# A nanobody against the gliding motility lipoprotein GldD

Our target is GldD from Flavobacteriaceae: MKKIRFSIFIIPFIFLYACTDDVLPKPKAFLRLEYPETLYQKVVSDCPYSFQVSQSSIVEFENNCWMKINYPKLKATIHITYRRVNNNLDEVLREVEKLTFEHTVKADGIGIGQPFENNEGKVYGKIINIEGDVASNLQFHATDSVKNVLYGTLYFDIKPNYDSIIPAIDYIEKDIKNLMESVEWK

The starting nanobody, numbered sequentially along the chain, is: QVQLVESGGGSVQAGGSLRLSCAASGNTGRIFYVGWFRQGPGKEREGVASIITRDGFTYYTDSVKGRFTISQDNAKNTIYLQMNSLKPEDTAMYFCAGSSFPIFPMLLEEDYAYWGRGTQVTVSS

Here is the predicted structure of the unmutated complex.
């Protein structure tokens, strides 16, 4: 029984393990993603809100009318939280604005806020694009200024290099703008 | 499953320092952010600090800002709370908590799914 036989088996096994950790070229995968023309569909549920999402996305409902809007081909997810507030709306909105601002200031990127107002639909909010290598490059909120608050954040499945995901961020931002424009409170 | 275990509590005189640790085990890839909460005698539990594990973004309640620092060691799956310039008002049971759903708001306990047992911090005058 040759000692070389054990050394050869161990070496290939160690090399394969190291290769799997080092061969996850996540930034390149995002650079090759396709961006199809967006068609929209309404999300219908028992929740006290509705809005439109991309037909190419997959909606997963969570507890308390929270949800995920998955973009499988972009390996990205919009996380939506919903909160019905009782007499503390101003406190909740201040917390949302404070969190957004502090995230922007502590990031490498520059946050660009776009206020949103629809007086007929009673939809008020903001969309923030945060540049750089941050946890979330797009954040938004929508409220009726009375009792309903939606908060959303865009996350990629793998922490990406910012430059490689700019096209995906820009693509999904259009969908977020349409989501905001299509919000209906029930 | 995720388990969170706090350590580093104890007694210290006012003006002193303590470092709390929160060791995470199990499927920790489901934890998106970690928060520290505390419950003082006769008080409701309140948020202290939180950190997003993915990019290190930190948030603090106003009463601890400038005195406490939350940090992480990803190699050890451990979150730290460095507490400096401790006051008698900081006396509390301190809890580590983890959320599997991203931020909003980072210091509300109902947004946290995983909780440790807590570690006692006592600050004497």
């Amino acid at each position: 029984m040759k000692k070389i036989r054990f050394s050869i088996f161990i070496i290939p096994f160690i090399f394969l393990y190291a290769c799997t950790d080092d061969v996850l070229p996540k930034p390149k995968a995002f650079l090759r993603l396709e961006y199809p023309e967006t068609l929209y569909q309404k999300v219908v549920s028992d929740c006290p809100y509705s809005f439109q999402v991309s037909q190419s996305s997959i909606v997963e409902f969570e507890n308390n009318c929270w949800m995920k809007i998955n973009y499988p081909k972009l390996k990205a997810t919009i996380h939506i939280t919903y909160r019905r507030v009782n007499n503390n709306l101003d406190e909740v909105l201040r917390e949302v604005e404070k969190l957004t601002f502090e995230h922007t200031v502590k990031a490498d990127g520059i946050g660009i806020g776009q206020p949103f107002e629809n007086n007929e639909g009673k939809v008020y909010g903001k969309i923030i694009n945060i540049e750089g290598d941050v946890a979330s490059n797009l954040q938004f909120h929508a409220t009726d200024s009375v009792k309903n608050v939606l908060y959303g954040t865009l996350y990629f499945d793998i922490k990406p290099n910012y430059d490689s995901i700019i096209p995906a961020i820009d693509y999904i931002e259009k969908d977020i703008k349409n989501l905001m424009e299509s919000v209906e409170w029930k | 499953q995720v388990q969170l275990v706090e350590s580093g509590g104890g007694s210290v005189q006012a003006g002193g320092s303590l470092r709390l640790s929160c060791a995470a085990s199990g499927n920790t890839g489901r934890i998106f952010y970690v928060g520290w909460f505390r419950q003082g005698p006769g008080k409701e539990r309140e948020g202290v600090a939180s950190i997003i594990t993915r990019d290190g973004f930190t948030y603090y309640t106003d009463s601890v800002k400038g005195r406490f620092t939350i940090s992480q060691d990803n190699a050890k799956n451990t979150i730290y709370l460095q507490m400096n310039s401790l006051k008698p008002e900081d006396t509390a049971m301190y809890f580590c908590a983890g959320s599997s759903f991203p931020i909003f708001p980072m210091l509300l306990e109902e947004d946290y799914a995983y909780w440790g047992r807590g570690t006692q911090v006592t600050v004497s005058s």

Every structure and every verdict on binding here is computed, and none comes from an experiment.

## Around the target's Y155 and H103

We begin with F32->L in the nanobody's CDR1, and predicted affinity is essentially unchanged. Leucine leans on the target's Y155 as phenylalanine did, while the binder's R54 picks up a hydrogen bond to the target backbone at D157. Apparently this contact does not require an aromatic ring. The starting sequence remains our working design.

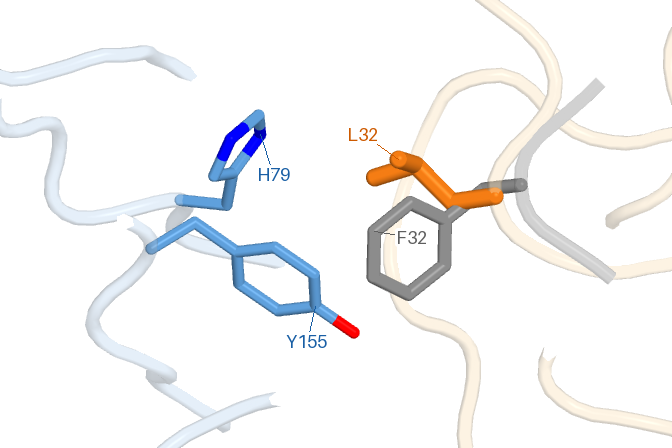
F32->L beside the target's H79 and Y155, with the old side chain in gray, the new one in orange and target residues in blue. Each close-up shows one of several predicted models, with close polar atoms joined by dashes; the text counts only contacts that most of the models share.

Next comes D55->Y in CDR2, which gives lower predicted affinity. The aspartate hydrogen-bonds to the target's H103 and rests against A135. With tyrosine, the binder has no reliable placement, perhaps because the ring is too large for this spot. We keep the aspartate.

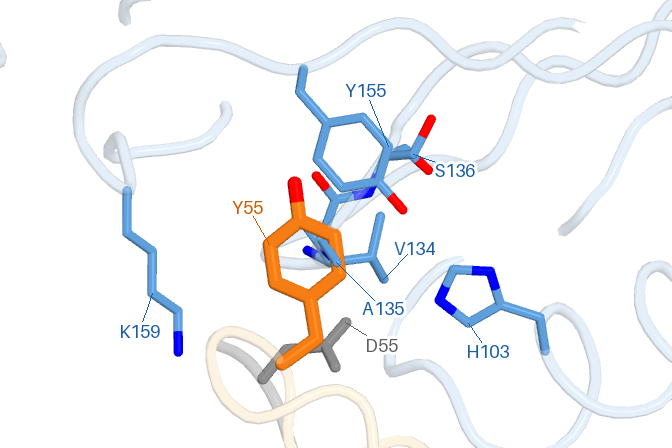
D55->Y laid onto the earlier design's pose, near the target's H103, A135, Y155 and K159.

## CDR3 at the target's helix and R83

With M106->L in CDR3, predicted affinity stays about level. Methionine only grazes the target's L99, whereas leucine settles against E95, V96 and L99. Nearby binder residues add contacts too, but the binder's D111 loses its packing with the target's W66. Extra contacts need not add up to a gain, and we leave this mutation behind.

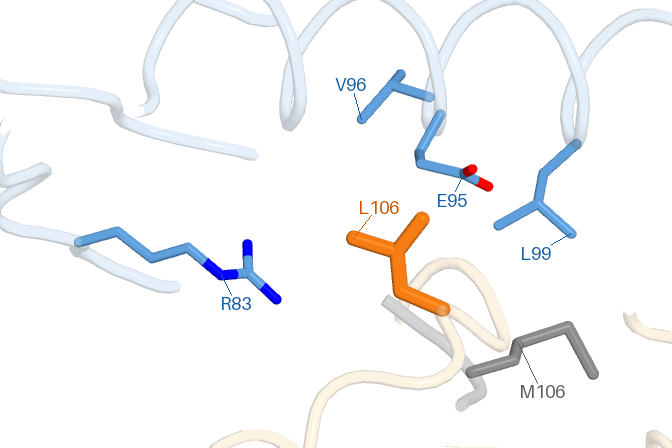
M106->L with the target's R83, E95, V96 and L99.

Now take I52->N/F104->M, in CDR2 and CDR3: predicted affinity is higher. I52 had no consistent partner, and asparagine hydrogen-bonds to the target's Y155. F104 lay against the target's V96 and Y151, with a backbone hydrogen bond to R83. Methionine gives up that bond but touches R83, V92, V96 and Y151, as a flexible chain might in an uneven, greasy hollow. We cannot divide the credit, and both mutations enter the working design.

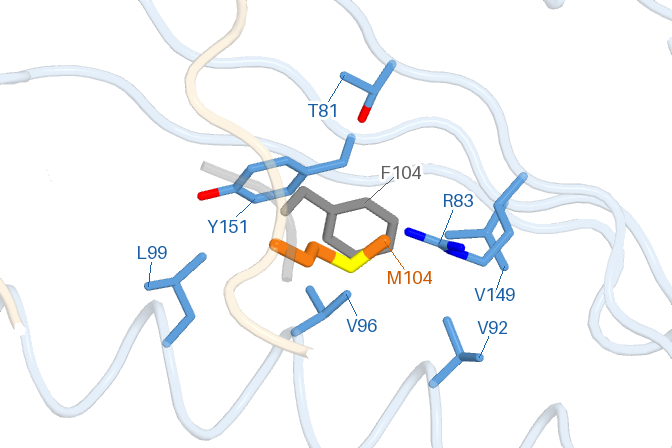
F104->M among the target's R83, V92, V96, L99 and Y151.

For D111->Y in CDR3, predicted affinity is much lower. The aspartate sits against the target's W66 and forms a salt bridge with R83. Tyrosine cannot supply that negative charge, and the complex no longer takes a well-defined shape. D111 stays.

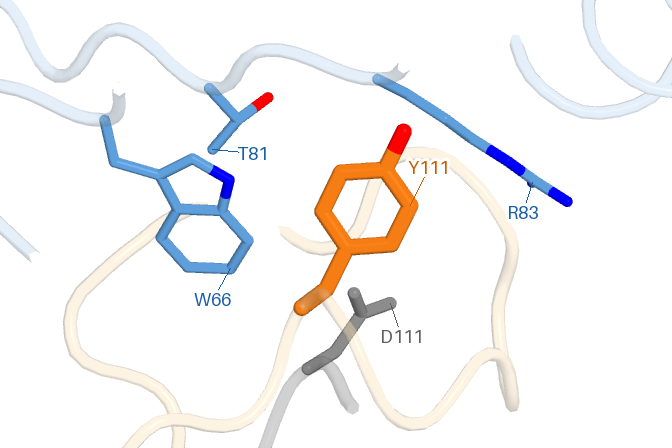
D111->Y near the target's W66, T81 and R83.

## The CDR1 and CDR2 side

Back in CDR2, N52->W lowers predicted affinity. Asparagine's hydrogen bond to the target's Y155 gives way to the bulkiest side chain of all, and the docking becomes uncertain. Crowding is a plausible reason. We set the variant aside.

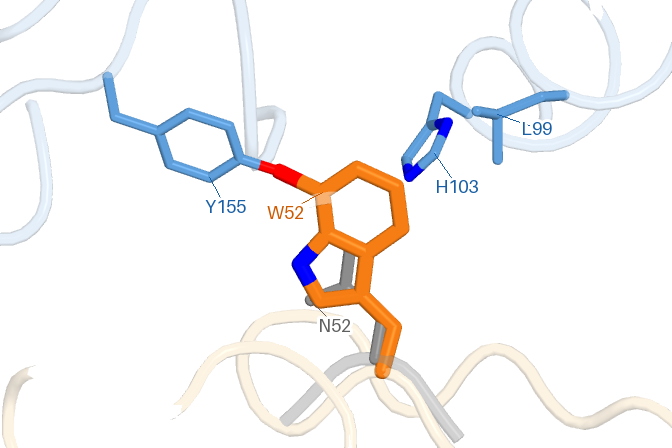
N52->W with the target's L99, H103 and Y155.

The pair F32->S/F57->L, in CDR1 and CDR2, also comes out with lower predicted affinity. In the working design, F32 covers the target's H79 and Y155, and F57 lies along the helix at L99, E102 and H103. Without those rings, no dependable pose emerges. Lost hydrophobic surface may be the cause, though we cannot say at which position. Both phenylalanines remain.

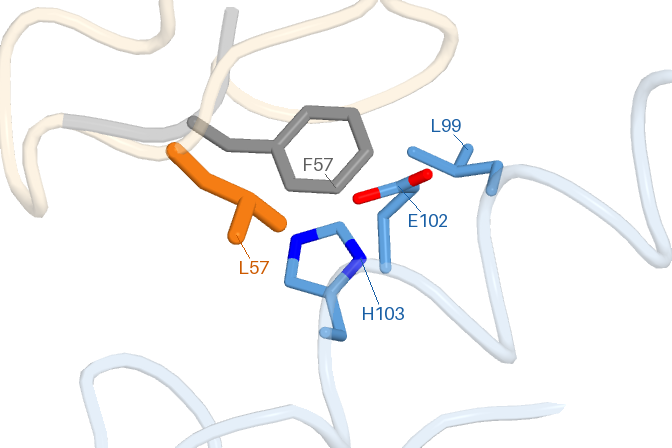
F57->L beside the target's L99, E102 and H103.

Then N52->L, and predicted affinity is higher. Leucine surrenders the hydrogen bond to the target's Y155 and only brushes that residue and H103, so its own contacts explain little. The gains appear elsewhere: the binder's R54 bonds to the target's F156 backbone, the backbone of its S100 bonds to the target's K68, and its M106 reaches the target's E91. Perhaps a medium-sized hydrophobic residue helps the loops settle where tryptophan would crowd them. L52 joins the working design.

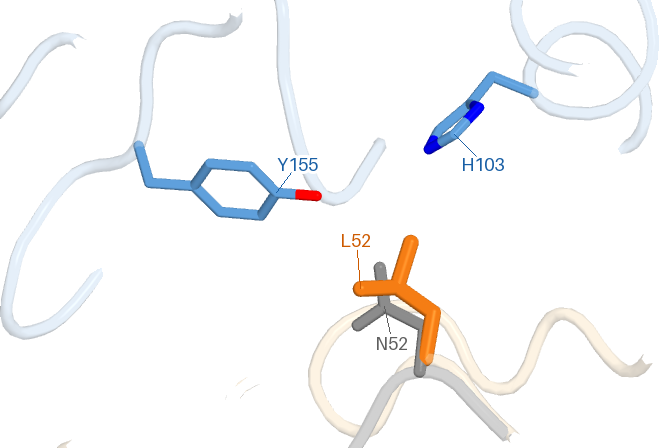
N52->L with the target's H103 and Y155.

## Along CDR3

Predicted affinity is far lower with D111->W. Tryptophan might seem a natural neighbor for the target's W66, but it cannot replace the salt bridge to R83, and the binder finds no convincing position. We stay with aspartate.

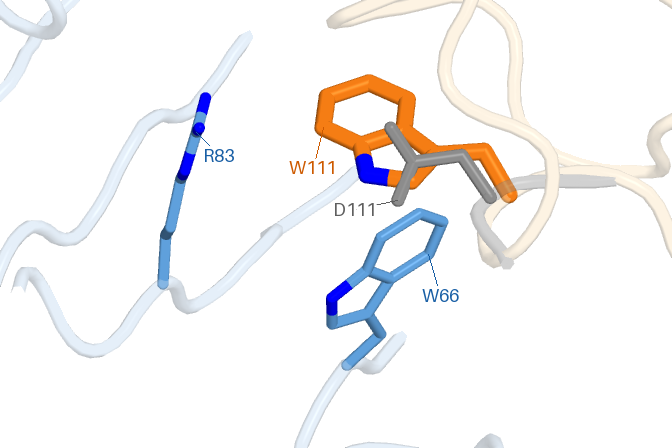
D111->W beside the target's W66 and R83.

What about I103->P? Here predicted affinity is sharply lower. Isoleucine rests on the target's W66, while proline makes only glancing contact with L99 and Y151. The binder's P105 lets go of the target's L99, and its M106 trades E91 and V92 for L99. A rigid proline directly after the binder's P102 probably reshapes the loop, so we retain I103.

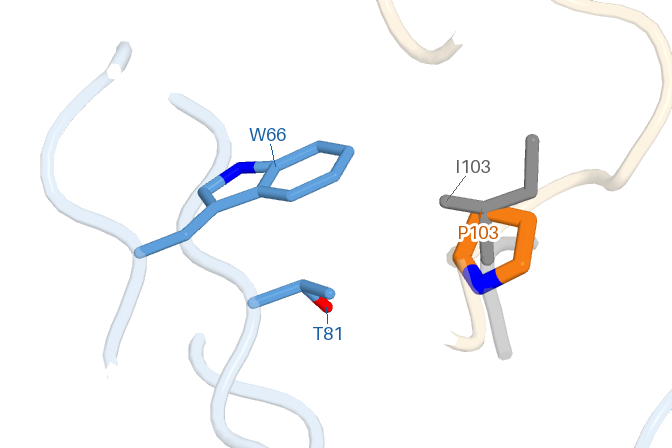
I103->P with the target's W66 and T81.

The variant F57->S/M104->F has much lower predicted affinity. It removes the binder ring that meets the target's E102, along with the methionine nestled among V92, V96 and Y151, and the resulting pose is unreliable. The starting design docked with F104, which casts suspicion on the serine, but this pair cannot settle the question. Neither mutation is kept.

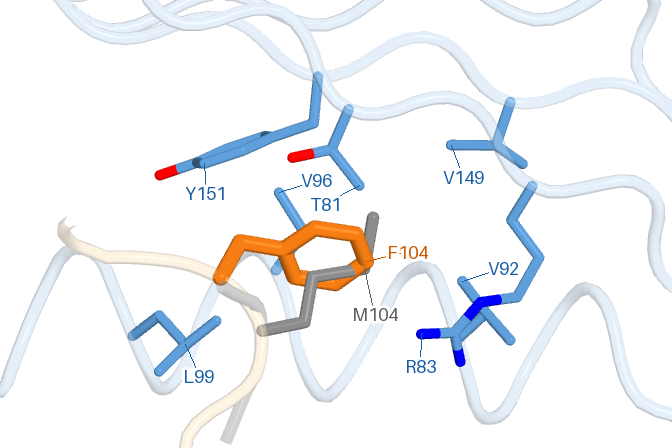
M104->F among the target's R83, V92, V96, L99 and Y151.

With D111->E, predicted affinity is far lower. Glutamate keeps the charge that pairs with the target's R83 and adds just one methylene group, yet no clear binding mode survives. Taken with tyrosine and tryptophan, this suggests that the site beside the target's W66 needs aspartate's short reach, and that charge alone is not enough. The working design stands.

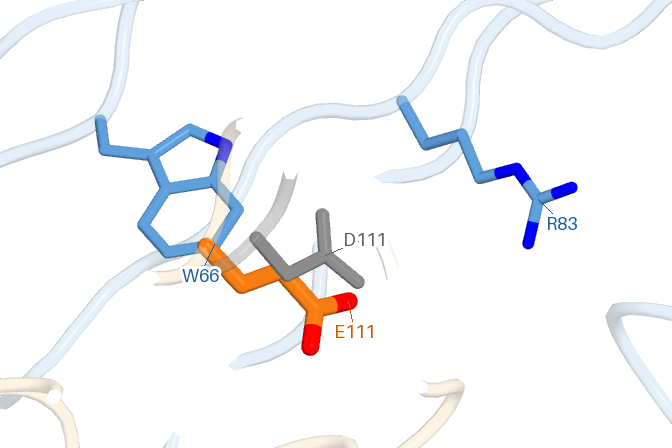
D111->E near the target's W66 and R83.

## Across the three loops

Combining D55->F in CDR2 with P102->V in CDR3 leaves predicted affinity lower. Phenylalanine abandons aspartate's partners on the target, H103 and A135, for Y155 and K159. Valine keeps proline's contacts with the target's H79 and Y155 and adds a backbone hydrogen bond to H79. But the whole binder shifts, parting its R54, F101 and M104 from the target's Y155, T81 and V96, respectively. Either mutation could drive that movement, and we take neither.

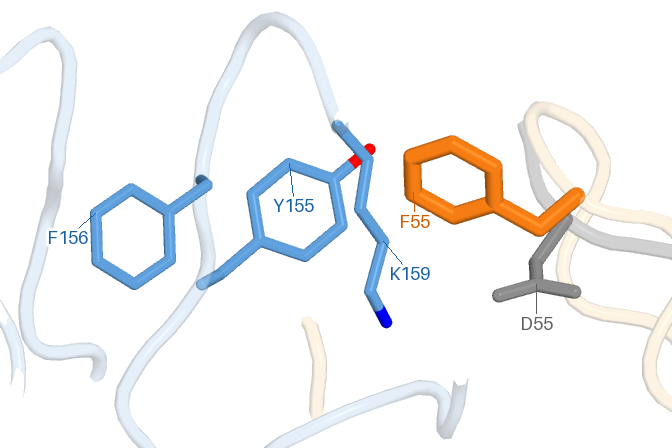
D55->F with the old binder laid onto the new pose, beside the target's Y155, F156 and K159.

Trimming CDR3 with L108->A brings lower predicted affinity. Leucine merely skims the target's R83, and alanine has no lasting contact. Meanwhile, the binder's M106 comes away from the target's E91 and V92, so L108 may act as a brace for the loop. It stays in place.

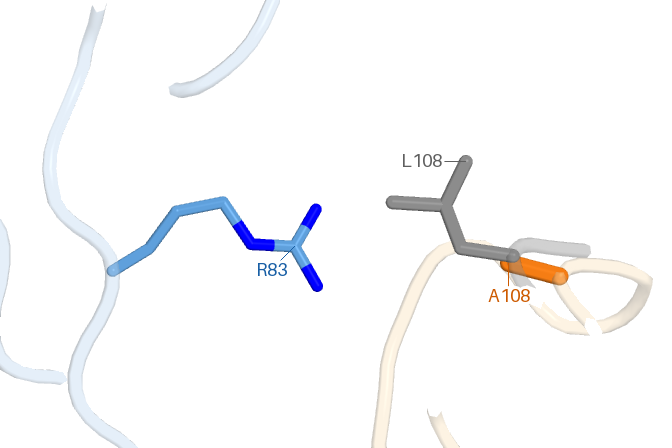
L108->A next to the target's R83.

For F32->W/R54->W, in CDR1 and CDR2, predicted affinity is lower. W32 meets the target's H79 and Y155 just as phenylalanine did. W54 keeps arginine's contact with Y155 and adds A135 and K159, but loses the hydrogen bond to the target's F156 backbone. The binder's S100 also loses its bond to the target's K68, and its P105 leaves L99. Added bulk seems a poor exchange for those bonds, although we cannot separate the two mutations. We drop both.

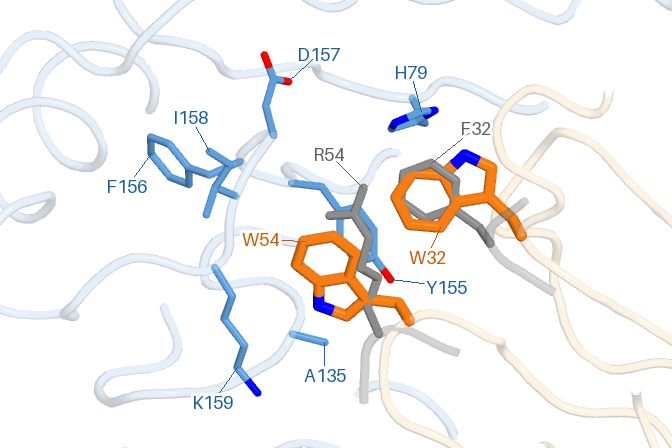
R54->W and F32->W with the target's H79, A135, Y155, F156 and K159.

F57->R/F101->Q, in CDR2 and CDR3, makes predicted affinity much lower. F57 touches the target's E102, while F101 is bedded on the target's strands among E62, W66, M67, K68, H79, I80 and T81. Arginine could in principle pair with E102, but the variant never docks convincingly. Putting polar glutamine in that broad aromatic seat is a likely cost, though it is not tested alone. The working design is unchanged.

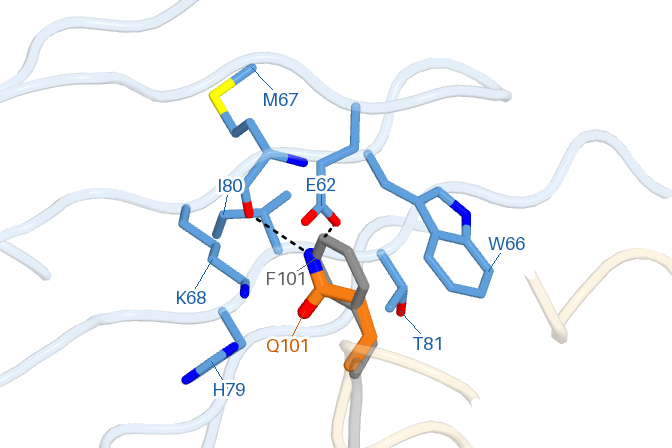
F101->Q among the target's E62, W66, M67, K68, H79, I80 and T81.

With D55->I in CDR2, predicted affinity is much higher. Isoleucine gives up the hydrogen bond to the target's H103 and the contact with A135, and lies against E102 and H103. The binder's F57 reaches the target's K98 and its S100 hydrogen-bonds to K68, although its M104 and P105 lose the target's Y151 and L99. Removing a negative charge near E102 may help, but tyrosine and phenylalanine remove it too, so isoleucine's compact, branched shape probably matters. We carry I55 forward.

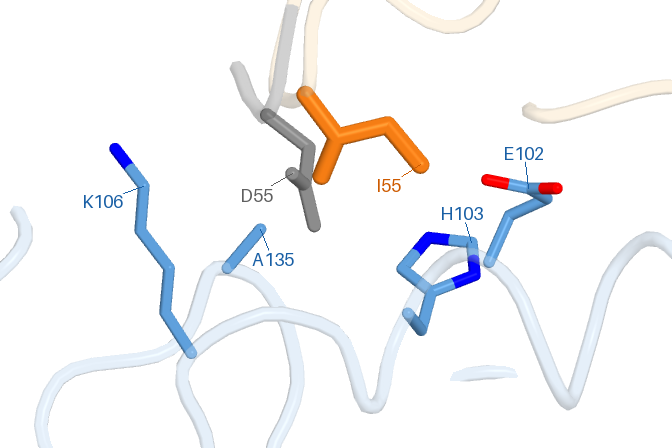
D55->I with the target's E102, H103, K106 and A135.

## What GldD wants from a binder

The best design overall carries I52->L/D55->I/F104->M, with a confidently modelled interface and far higher predicted affinity than the start: QVQLVESGGGSVQAGGSLRLSCAASGNTGRIFYVGWFRQGPGKEREGVASILTRIGFTYYTDSVKGRFTISQDNAKNTIYLQMNSLKPEDTAMYFCAGSSFPIMPMLLEEDYAYWGRGTQVTVSS

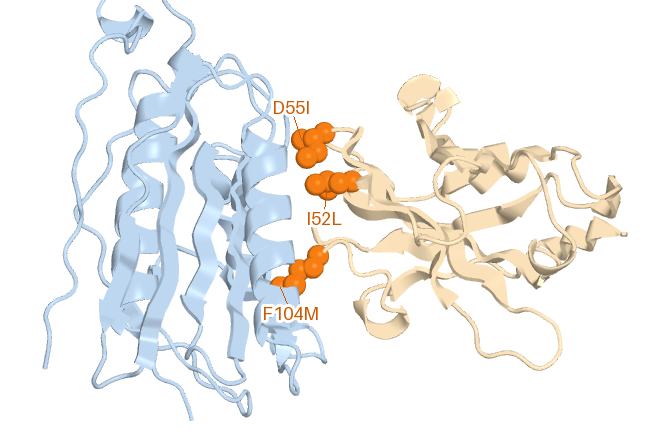
The whole final complex, with the target in pale blue, the binder in pale orange and side chains that differ from the start as orange spheres.

The predictions favor a largely hydrophobic CDR3 spanning the target's strands and helix. On the strands, the binder's F101 fills the broad site around W66 and T81, P102 meets H79 and Y155, and I103 rests on W66. On the helix, the binder's M104, P105 and M106 cover the stretch from E91 to V96, with L108 apparently supporting the loop.

In CDR2, they favor medium-sized aliphatic residues: leucine at 52, and isoleucine at 55 against the target's E102 and H103. The binder's F57 is worth keeping, though it is only ever changed in pairs. Position 32 accepts phenylalanine or leucine against the target's Y155.

The clearest polar preference is aspartate at binder position 111, paired with the target's R83. The favored design also has hydrogen bonds from its R54 to the target's F156 backbone and from its S100 to the target's K68.

Finally, the predictions argue against large rings at binder positions 52 and 55, proline at 103, alanine at 108, and replacing D111, even with glutamate.